# Reading a nanobody interface with a cupin protein

Target, a cupin domain-containing protein from Actinomycetes: MPVATLSGAPEFAFGDAVFRSLAVPSRGSTRFAIWALELAPGMSGDAHSLDCEEVLVIHSGQISARIGTEEIQAGPGDAVIVPPETSLVLRNVTAEPVHATAITSAGFRATLGDTTMIPPWSL

Starting nanobody: QVQLQESGGGLVQTGGSLRLSCKASGRTSGLKSRAWSRQAPGKQREFVASILLEYGMAYYSGSVKGRFTVSRDNAKETVYLQMNDLKPEDSAVYYCAAARRNVLSSNTNAYDYWGRGTQVTVSS

Structure prediction before any mutation:
Amino acid sequence: MPVATLSGAPEFAFGDAVFRSLAVPSRGSTRFAIWALELAPGMSGDAHSLDCEEVLVIHSGQISARIGTEEIQAGPGDAVIVPPETSLVLRNVTAEPVHATAITSAGFRATLGDTTMIPPWSL
Amino acid sequence: QVQLQESGGGLVQTGGSLRLSCKASGRTSGLKSRAWSRQAPGKQREFVASILLEYGMAYYSGSVKGRFTVSRDNAKETVYLQMNDLKPEDSAVYYCAAARRNVLSSNTNAYDYWGRGTQVTVSS
């Protein structure tokens, strides 16, 4: 059985978030790009969007987000569903880290301001 | 044991350009990211730009986005900062940094190694 271990995951720090590639094409996934996400206490991310749906499953902590024009919060066990081409700002306004799993389609592109790119943690 | 050596600083007029270089030497084989920061007198060190060495992906502070470009030459263990349209507020000592992790962070504490800096002075 193929296993992409968390302990062997490539790690990326972007802003005050940490990304660890889990089930991604470089590790054997063909249809999905899935990574572990950690948001430091007090972080506020930049507005961005993906050209695919993104689902965040929250494992610990309380995440805050703006999805399009909607403000939401989610806690452990919840799933946050972000439609394609929808502006997203992730925040952790609490004193504890947020740990989540992000689930996307392999091969998606992200847009930050005027820049469209493929995040290296999704490859 | 990594040494980082900045070069290319100097005096330049407002609107001018400079290109900084930062060469890494020593035990460089585990380095994954490089960055530039700057510090003006009496201020804290400020993030400028960073780059992932394997992927070439770059990240910029808002104050320099569109004017500065970071690049790398992995064969020479060197990163560059091309600074265009320079302004007096860009005057600072510019430090390069490196980390053994893939870091595109504005947090200067994320970087493991630092150079001694090179002075950039932008005159009116």

The site centers on the target strand from Glu11 to Phe14, with Gly15, Met117 and Pro120 nearby. The nanobody's CDR3 loop pairs with this strand through backbone hydrogen bonds, while CDR2 covers the hydrophobic side chains.

All structures and outcomes here are computed, so however plausible, they remain unmeasured predictions. Numbering runs sequentially along each chain, without an antibody scheme. Every replacement is in the nanobody, and each mutant is built from and compared with the working design, the best so far.

## The binding loops and their surroundings

Problem 1. What follows from proline in place of Arg101, phenylalanine in place of Val103 and aspartate in place of Ser105?

Solution. The mutant is predicted to bind far worse, with no reliable pose. Proline cannot keep Arg101's salt bridge to target Glu11, although the other replacements, at lightly touching positions, may contribute.

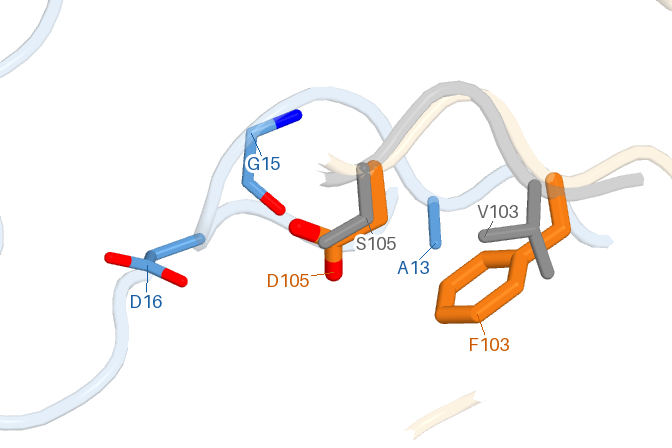
Asp105 and Phe103 on the earlier pose near target Ala13, Gly15 and Asp16, with old side chains gray, new ones orange and target residues blue. In every panel, a dashed line is a polar contact in that particular model; the discussion ignores those that don't recur across predictions.

Problem 2. What about phenylalanine in place of Tyr55, leucine in place of Tyr59 and proline in place of Val103?

Solution. This greatly underperforms in silico and cannot be placed confidently. The tyrosines cover target Phe12, Pro120 and Phe14; altered packing or a proline-distorted CDR3 could be responsible.

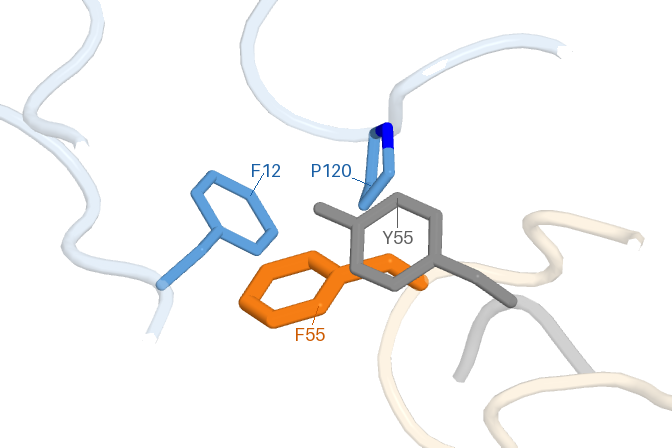
Phenylalanine in place of Tyr55, near target Phe12 and Pro120.

Problem 3. How do threonine in place of Arg101, isoleucine in place of Asn102 and tyrosine in place of Leu104 fare?

Solution. They are computed to be highly unfavorable, leaving the pose uncertain. The original residues together hold target Glu11 through Gly15, so strand pairing may be disrupted.

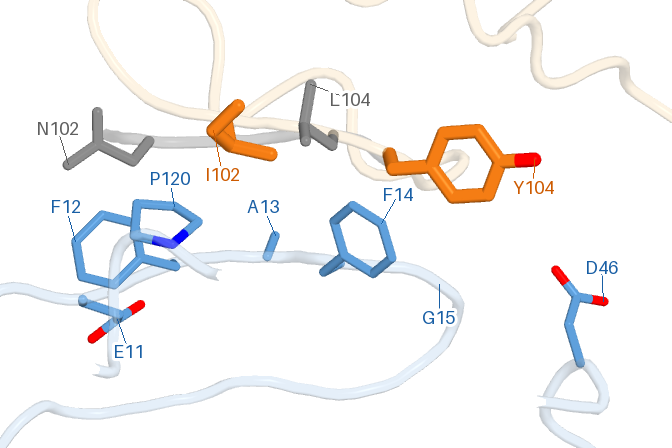
Replacements Tyr104 and Ile102 beside target Glu11 through Gly15.

Problem 4. What happens with threonine in place of Asn102, glycine in place of Val103 and tyrosine in place of Asn107?

Solution. Predicted binding is far worse, and no dependable pose emerges. Asn107 has no steady contact, so suspicion falls on glycine's flexibility or on losing Asn102's fit against target Glu11 and Phe12.

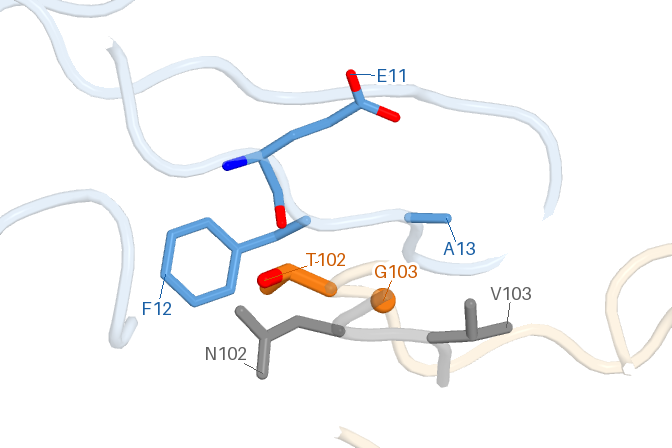
Replacements Thr102 and Gly103 on the earlier pose, near target Glu11, Phe12 and Ala13.

Problem 5. What comes of phenylalanine in place of Ser29, valine in place of Ala99 and aspartate in place of Arg100?

Solution. The set is computed to be roughly neutral and is not kept. None of these positions steadily touches the target, before or after.

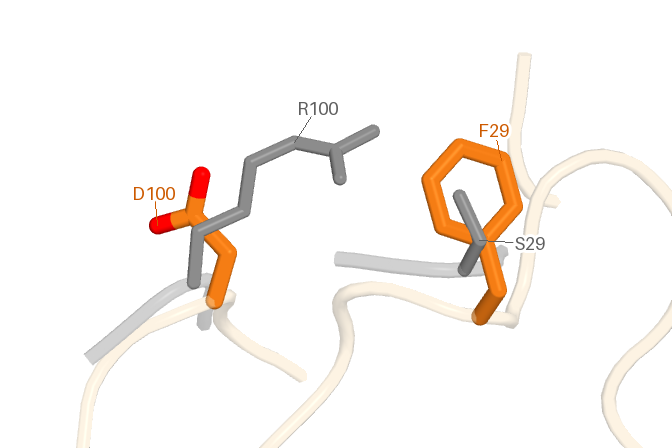
Replacements Phe29 and Asp100, with no target residue close enough to draw.

## Around target Phe12 and Phe14

Problem 6. What does aspartate in place of Leu52 do?

Solution. It underperforms severely in silico, without a trustworthy pose. Leucine rests against target Phe12, where burying a charged carboxylate is probably costly.

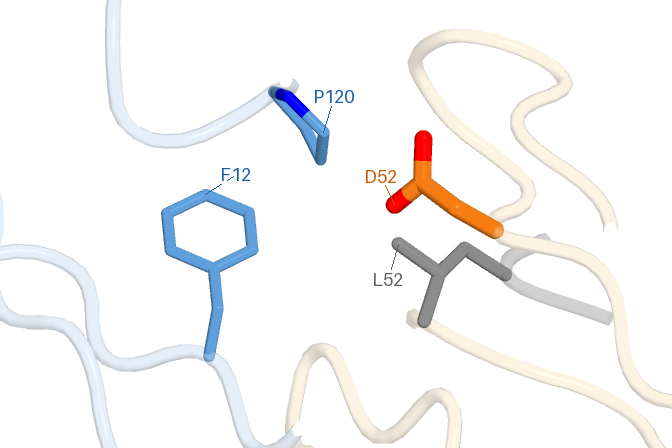
Aspartate in place of Leu52, near target Phe12 and Pro120.

Problem 7. What about isoleucine in place of Met57, tyrosine in place of Asn102 and valine in place of Leu104?

Solution. This mutant is predicted to bind far worse, and its placement is unresolved. The original side chains meet target Met117, Pro120, Phe12 and Phe14, and no single replacement can be blamed.

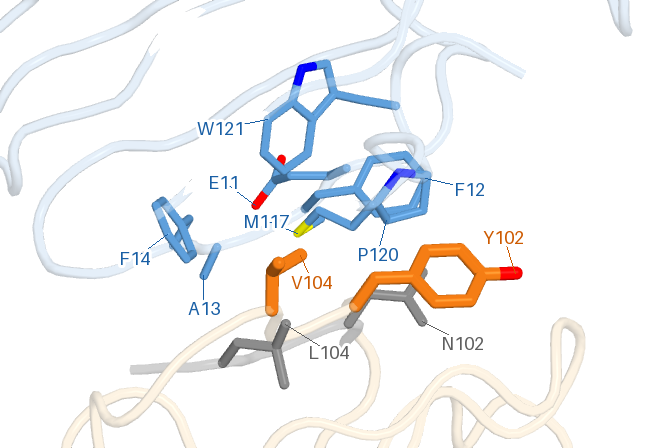
Replacements Val104 and Tyr102 near target Phe12, Phe14 and Pro120.

Problem 8. And isoleucine in place of both Met57 and Leu104, again with tyrosine in place of Asn102?

Solution. The combination is also computed to be very unfavorable, with no settled pose. Restoring leucine's size at the position facing target Phe14 is not enough.

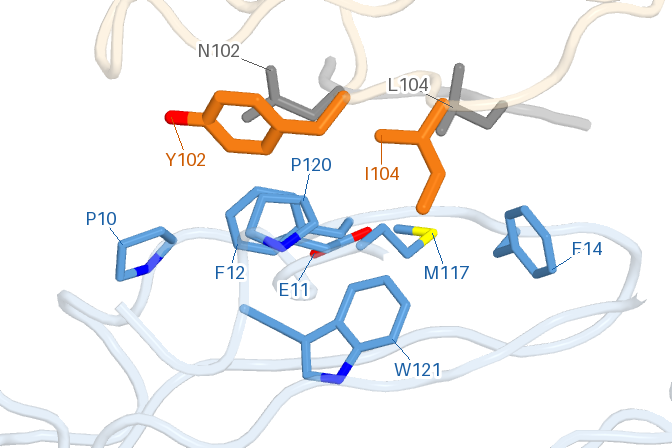
Replacements Ile104 and Tyr102 near target Phe12, Phe14 and Trp121.

Problem 9. How do tyrosine in place of Leu52, isoleucine in place of Tyr55 and valine in place of Asn107 fare?

Solution. They greatly underperform in silico and yield no credible pose. Leu52 and Tyr55 share target Phe12, so exchanging their aliphatic and aromatic shapes may spoil the fit.

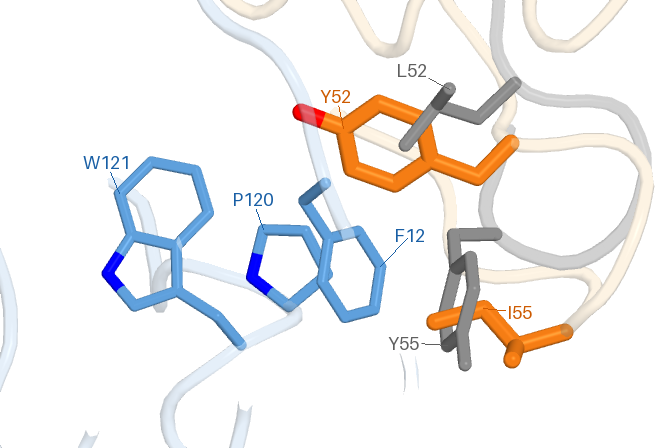
Replacements Tyr52 and Ile55 near target Phe12, Pro120 and Trp121.

## CDR3 along the target strand

Problem 10. What does tyrosine in place of Arg101 do?

Solution. Predicted binding is far worse, with no reliable placement. Neutral tyrosine cannot form the salt bridge to target Glu11, which suggests that this design depends on the charge pair.

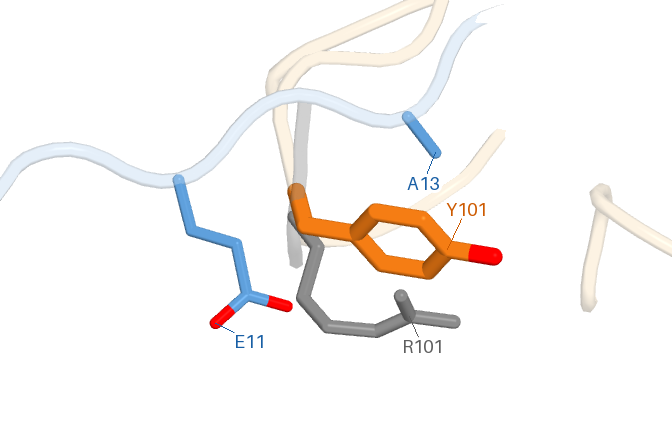
Tyrosine in place of Arg101, near target Glu11 and Ala13.

Problem 11. What about methionine in place of Val103?

Solution. Predicted binding is about unchanged, so valine stays. Methionine lies against target Ala13, which valine only grazes, but the added contact brings no evident benefit.

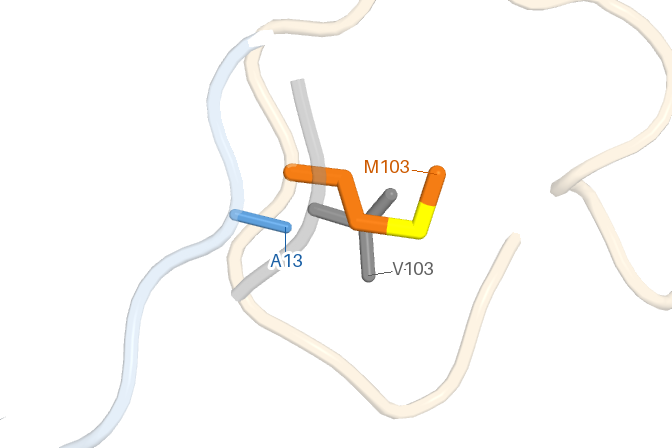
Methionine in place of Val103, beside target Ala13.

Problem 12. How does aspartate in place of Asn102 fare?

Solution. It is computed to be strongly unfavorable, and the pose becomes uncertain. Asn102 touches target Phe12 and hydrogen bonds to the backbone of Glu11 and Ala13. Aspartate has a similar shape, so its negative charge near Glu11 is a likely cause.

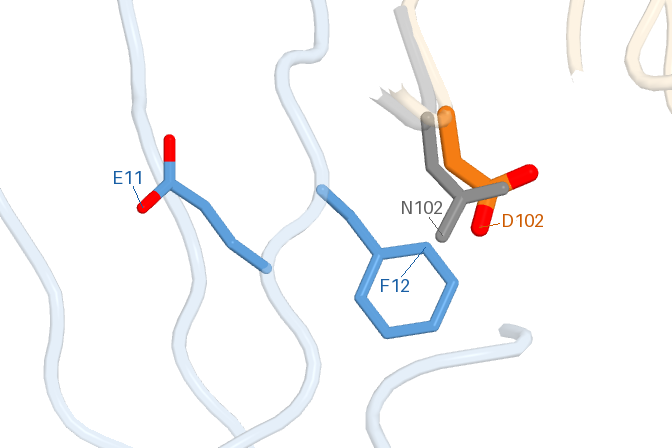
Aspartate in place of Asn102, near target Glu11 and Phe12.

Problem 13. What comes of asparagine in place of Ser105?

Solution. The mutant outperforms in silico and becomes the working design. Serine only brushes target Ala13 and Gly15, whereas the longer asparagine reaches Phe14, plausibly tightening this end of the interface.

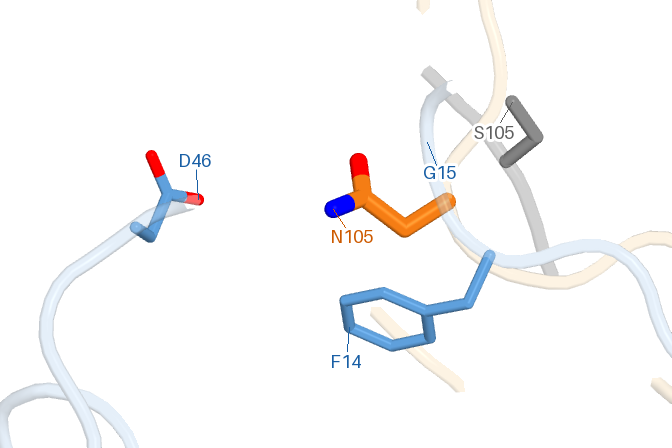
Asparagine in place of Ser105 near target Phe14, Gly15 and Asp46, with the old binder overlaid on the new pose.

## Where the target strand meets the helix

Problem 14. What happens with phenylalanine in place of both Ser29 and Tyr55, and tyrosine in place of Asn102?

Solution. This mutant is predicted to bind better, and all three replacements join Asn105 in the working design. Phe29 makes no steady contact. Tyr55 touches only target Phe12 in the preceding design, while Phe55 also reaches Pro120 and Leu123. Tyr102 gives up the hydrogen bond to target Glu11 but retains the Phe12 contact and the backbone bond to Ala13.

The pose shifts: binder Met57 gains target Phe14 and Trp121, Leu104 regains a backbone bond to target Gly15, and Asn105 leaves Phe14. Broader hydrophobic burial may explain the gain, though this mutant cannot apportion credit.

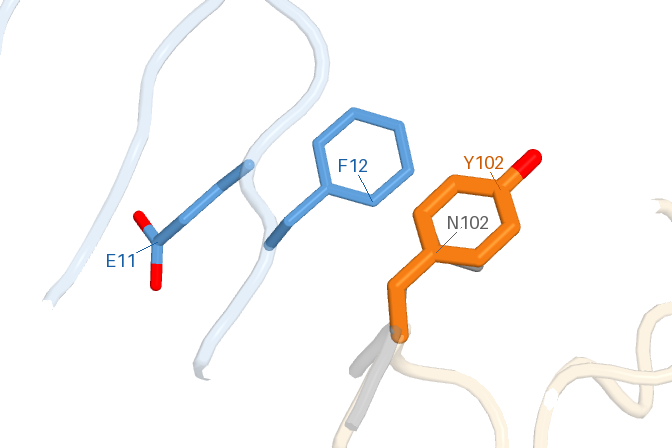
Tyrosine in place of Asn102, near target Glu11 and Phe12.

Problem 15. What does isoleucine in place of Leu104 do?

Solution. It is computed to be highly unfavorable, with no convincing pose. Leu104 contacts target Phe14 while its backbone bonds to Ala13 and Gly15. Branching closer to the backbone probably upsets this arrangement, and may also have hurt mutants 7 and 8.

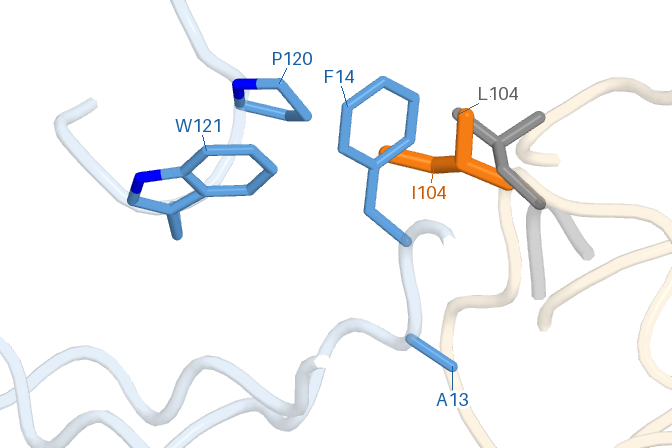
Isoleucine in place of Leu104, near target Ala13, Phe14, Pro120 and Trp121.

Problem 16. What about serine in place of Asn105?

Solution. The reversion is predicted to bind worse. Both residues hydrogen bond to the backbone of target Gly15, but only asparagine also nestles against it, which may explain its advantage.

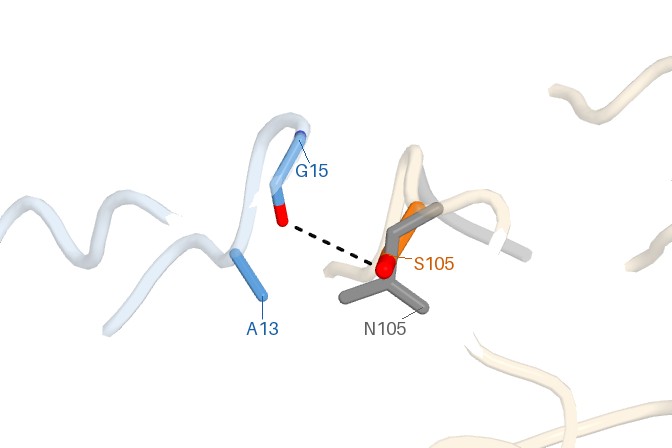
Serine in place of Asn105, near target Ala13 and Gly15.

Problem 17. How do tyrosine in place of Phe55 and isoleucine in place of both Met57 and Val103 fare?

Solution. They underperform in silico. Position 55 keeps only target Phe12, position 57 keeps only Pro120, and position 103 still grazes Ala13. As the pose shifts, binder Leu104 and Asn105 release target Gly15. New contacts, from binder Lys65 to target Asp114 and Thr115 and from Leu104 to Pro120, apparently do not compensate.

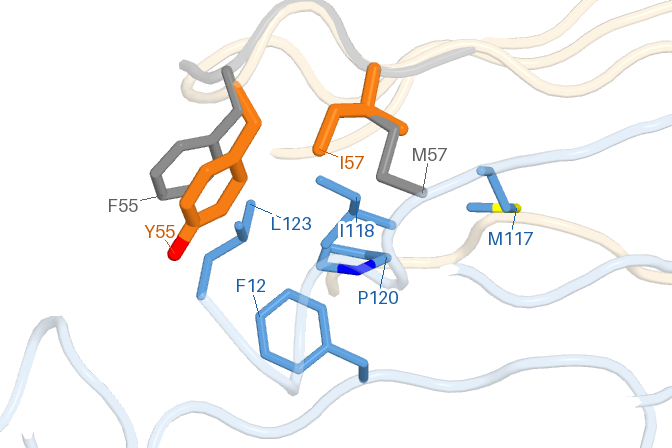
Replacements Ile57 and Tyr55 near target Phe12, Met117, Pro120 and Leu123, with the old binder overlaid on the new pose.

Problem 18. What follows from isoleucine in place of Phe55?

Solution. Predicted binding is far worse. The ring spans target Phe12, Pro120 and Leu123, whereas isoleucine scarcely reaches Phe12. Binder Leu52 also loses Phe12, and Met57 loses Phe14 and Trp121, although Val103 and Asn105 gain target Ala13 and Phe14, respectively. The ring seems to support its neighbors' packing.

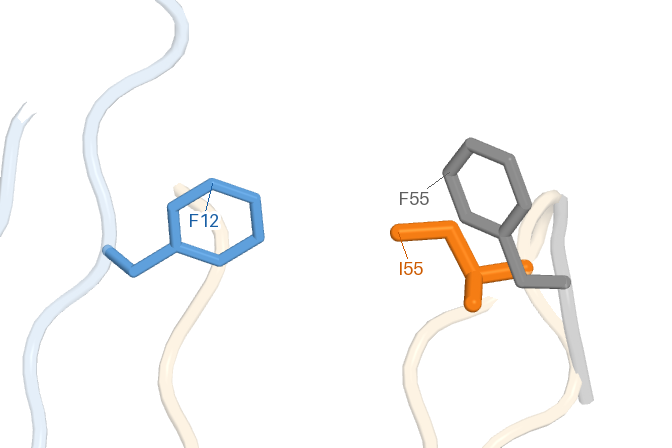
Isoleucine in place of Phe55 near target Phe12, with the old binder overlaid on the new pose.

## The whole interface

The best design overall is mutant 14: QVQLQESGGGLVQTGGSLRLSCKASGRTFGLKSRAWSRQAPGKQREFVASILLEFGMAYYSGSVKGRFTVSRDNAKETVYLQMNDLKPEDSAVYYCAAARRYVLNSNTNAYDYWGRGTQVTVSS

It carries Phe29, Phe55, Tyr102 and Asn105 and is predicted to bind far better than the start, with moderate confidence in the modelled interface.

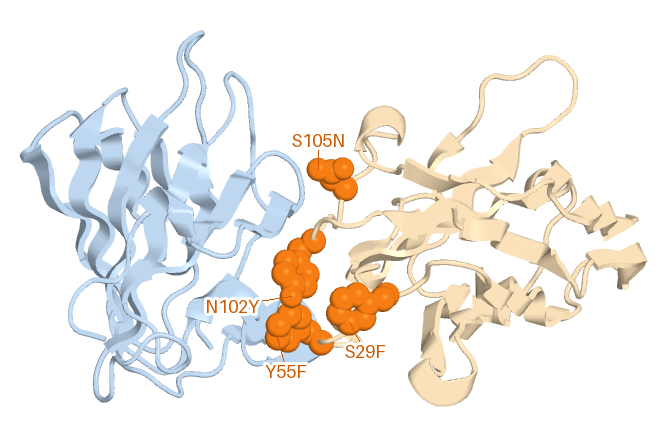
The final complex, with the target pale blue, the binder pale orange and side chains that differ from the start as orange spheres.

The predictions favor a hydrophobic CDR2 over target Phe12, Phe14 and the helix at Pro120 and Trp121: leucine at 52, an aromatic ring at 55, and the retained Met57 and Tyr59, neither of which is varied alone. In CDR3 they favor backbone pairing with target Ala13 and Gly15, supported by tyrosine or asparagine at 102, leucine at 104 and asparagine at 105. Arg101 matters in the starting design, although its salt bridge is not among the final contacts.

They disfavor aspartate at binder positions 52 and 102, and isoleucine at 55 and 104. Against this surface, a side chain apparently needs the right shape as well as the right polarity.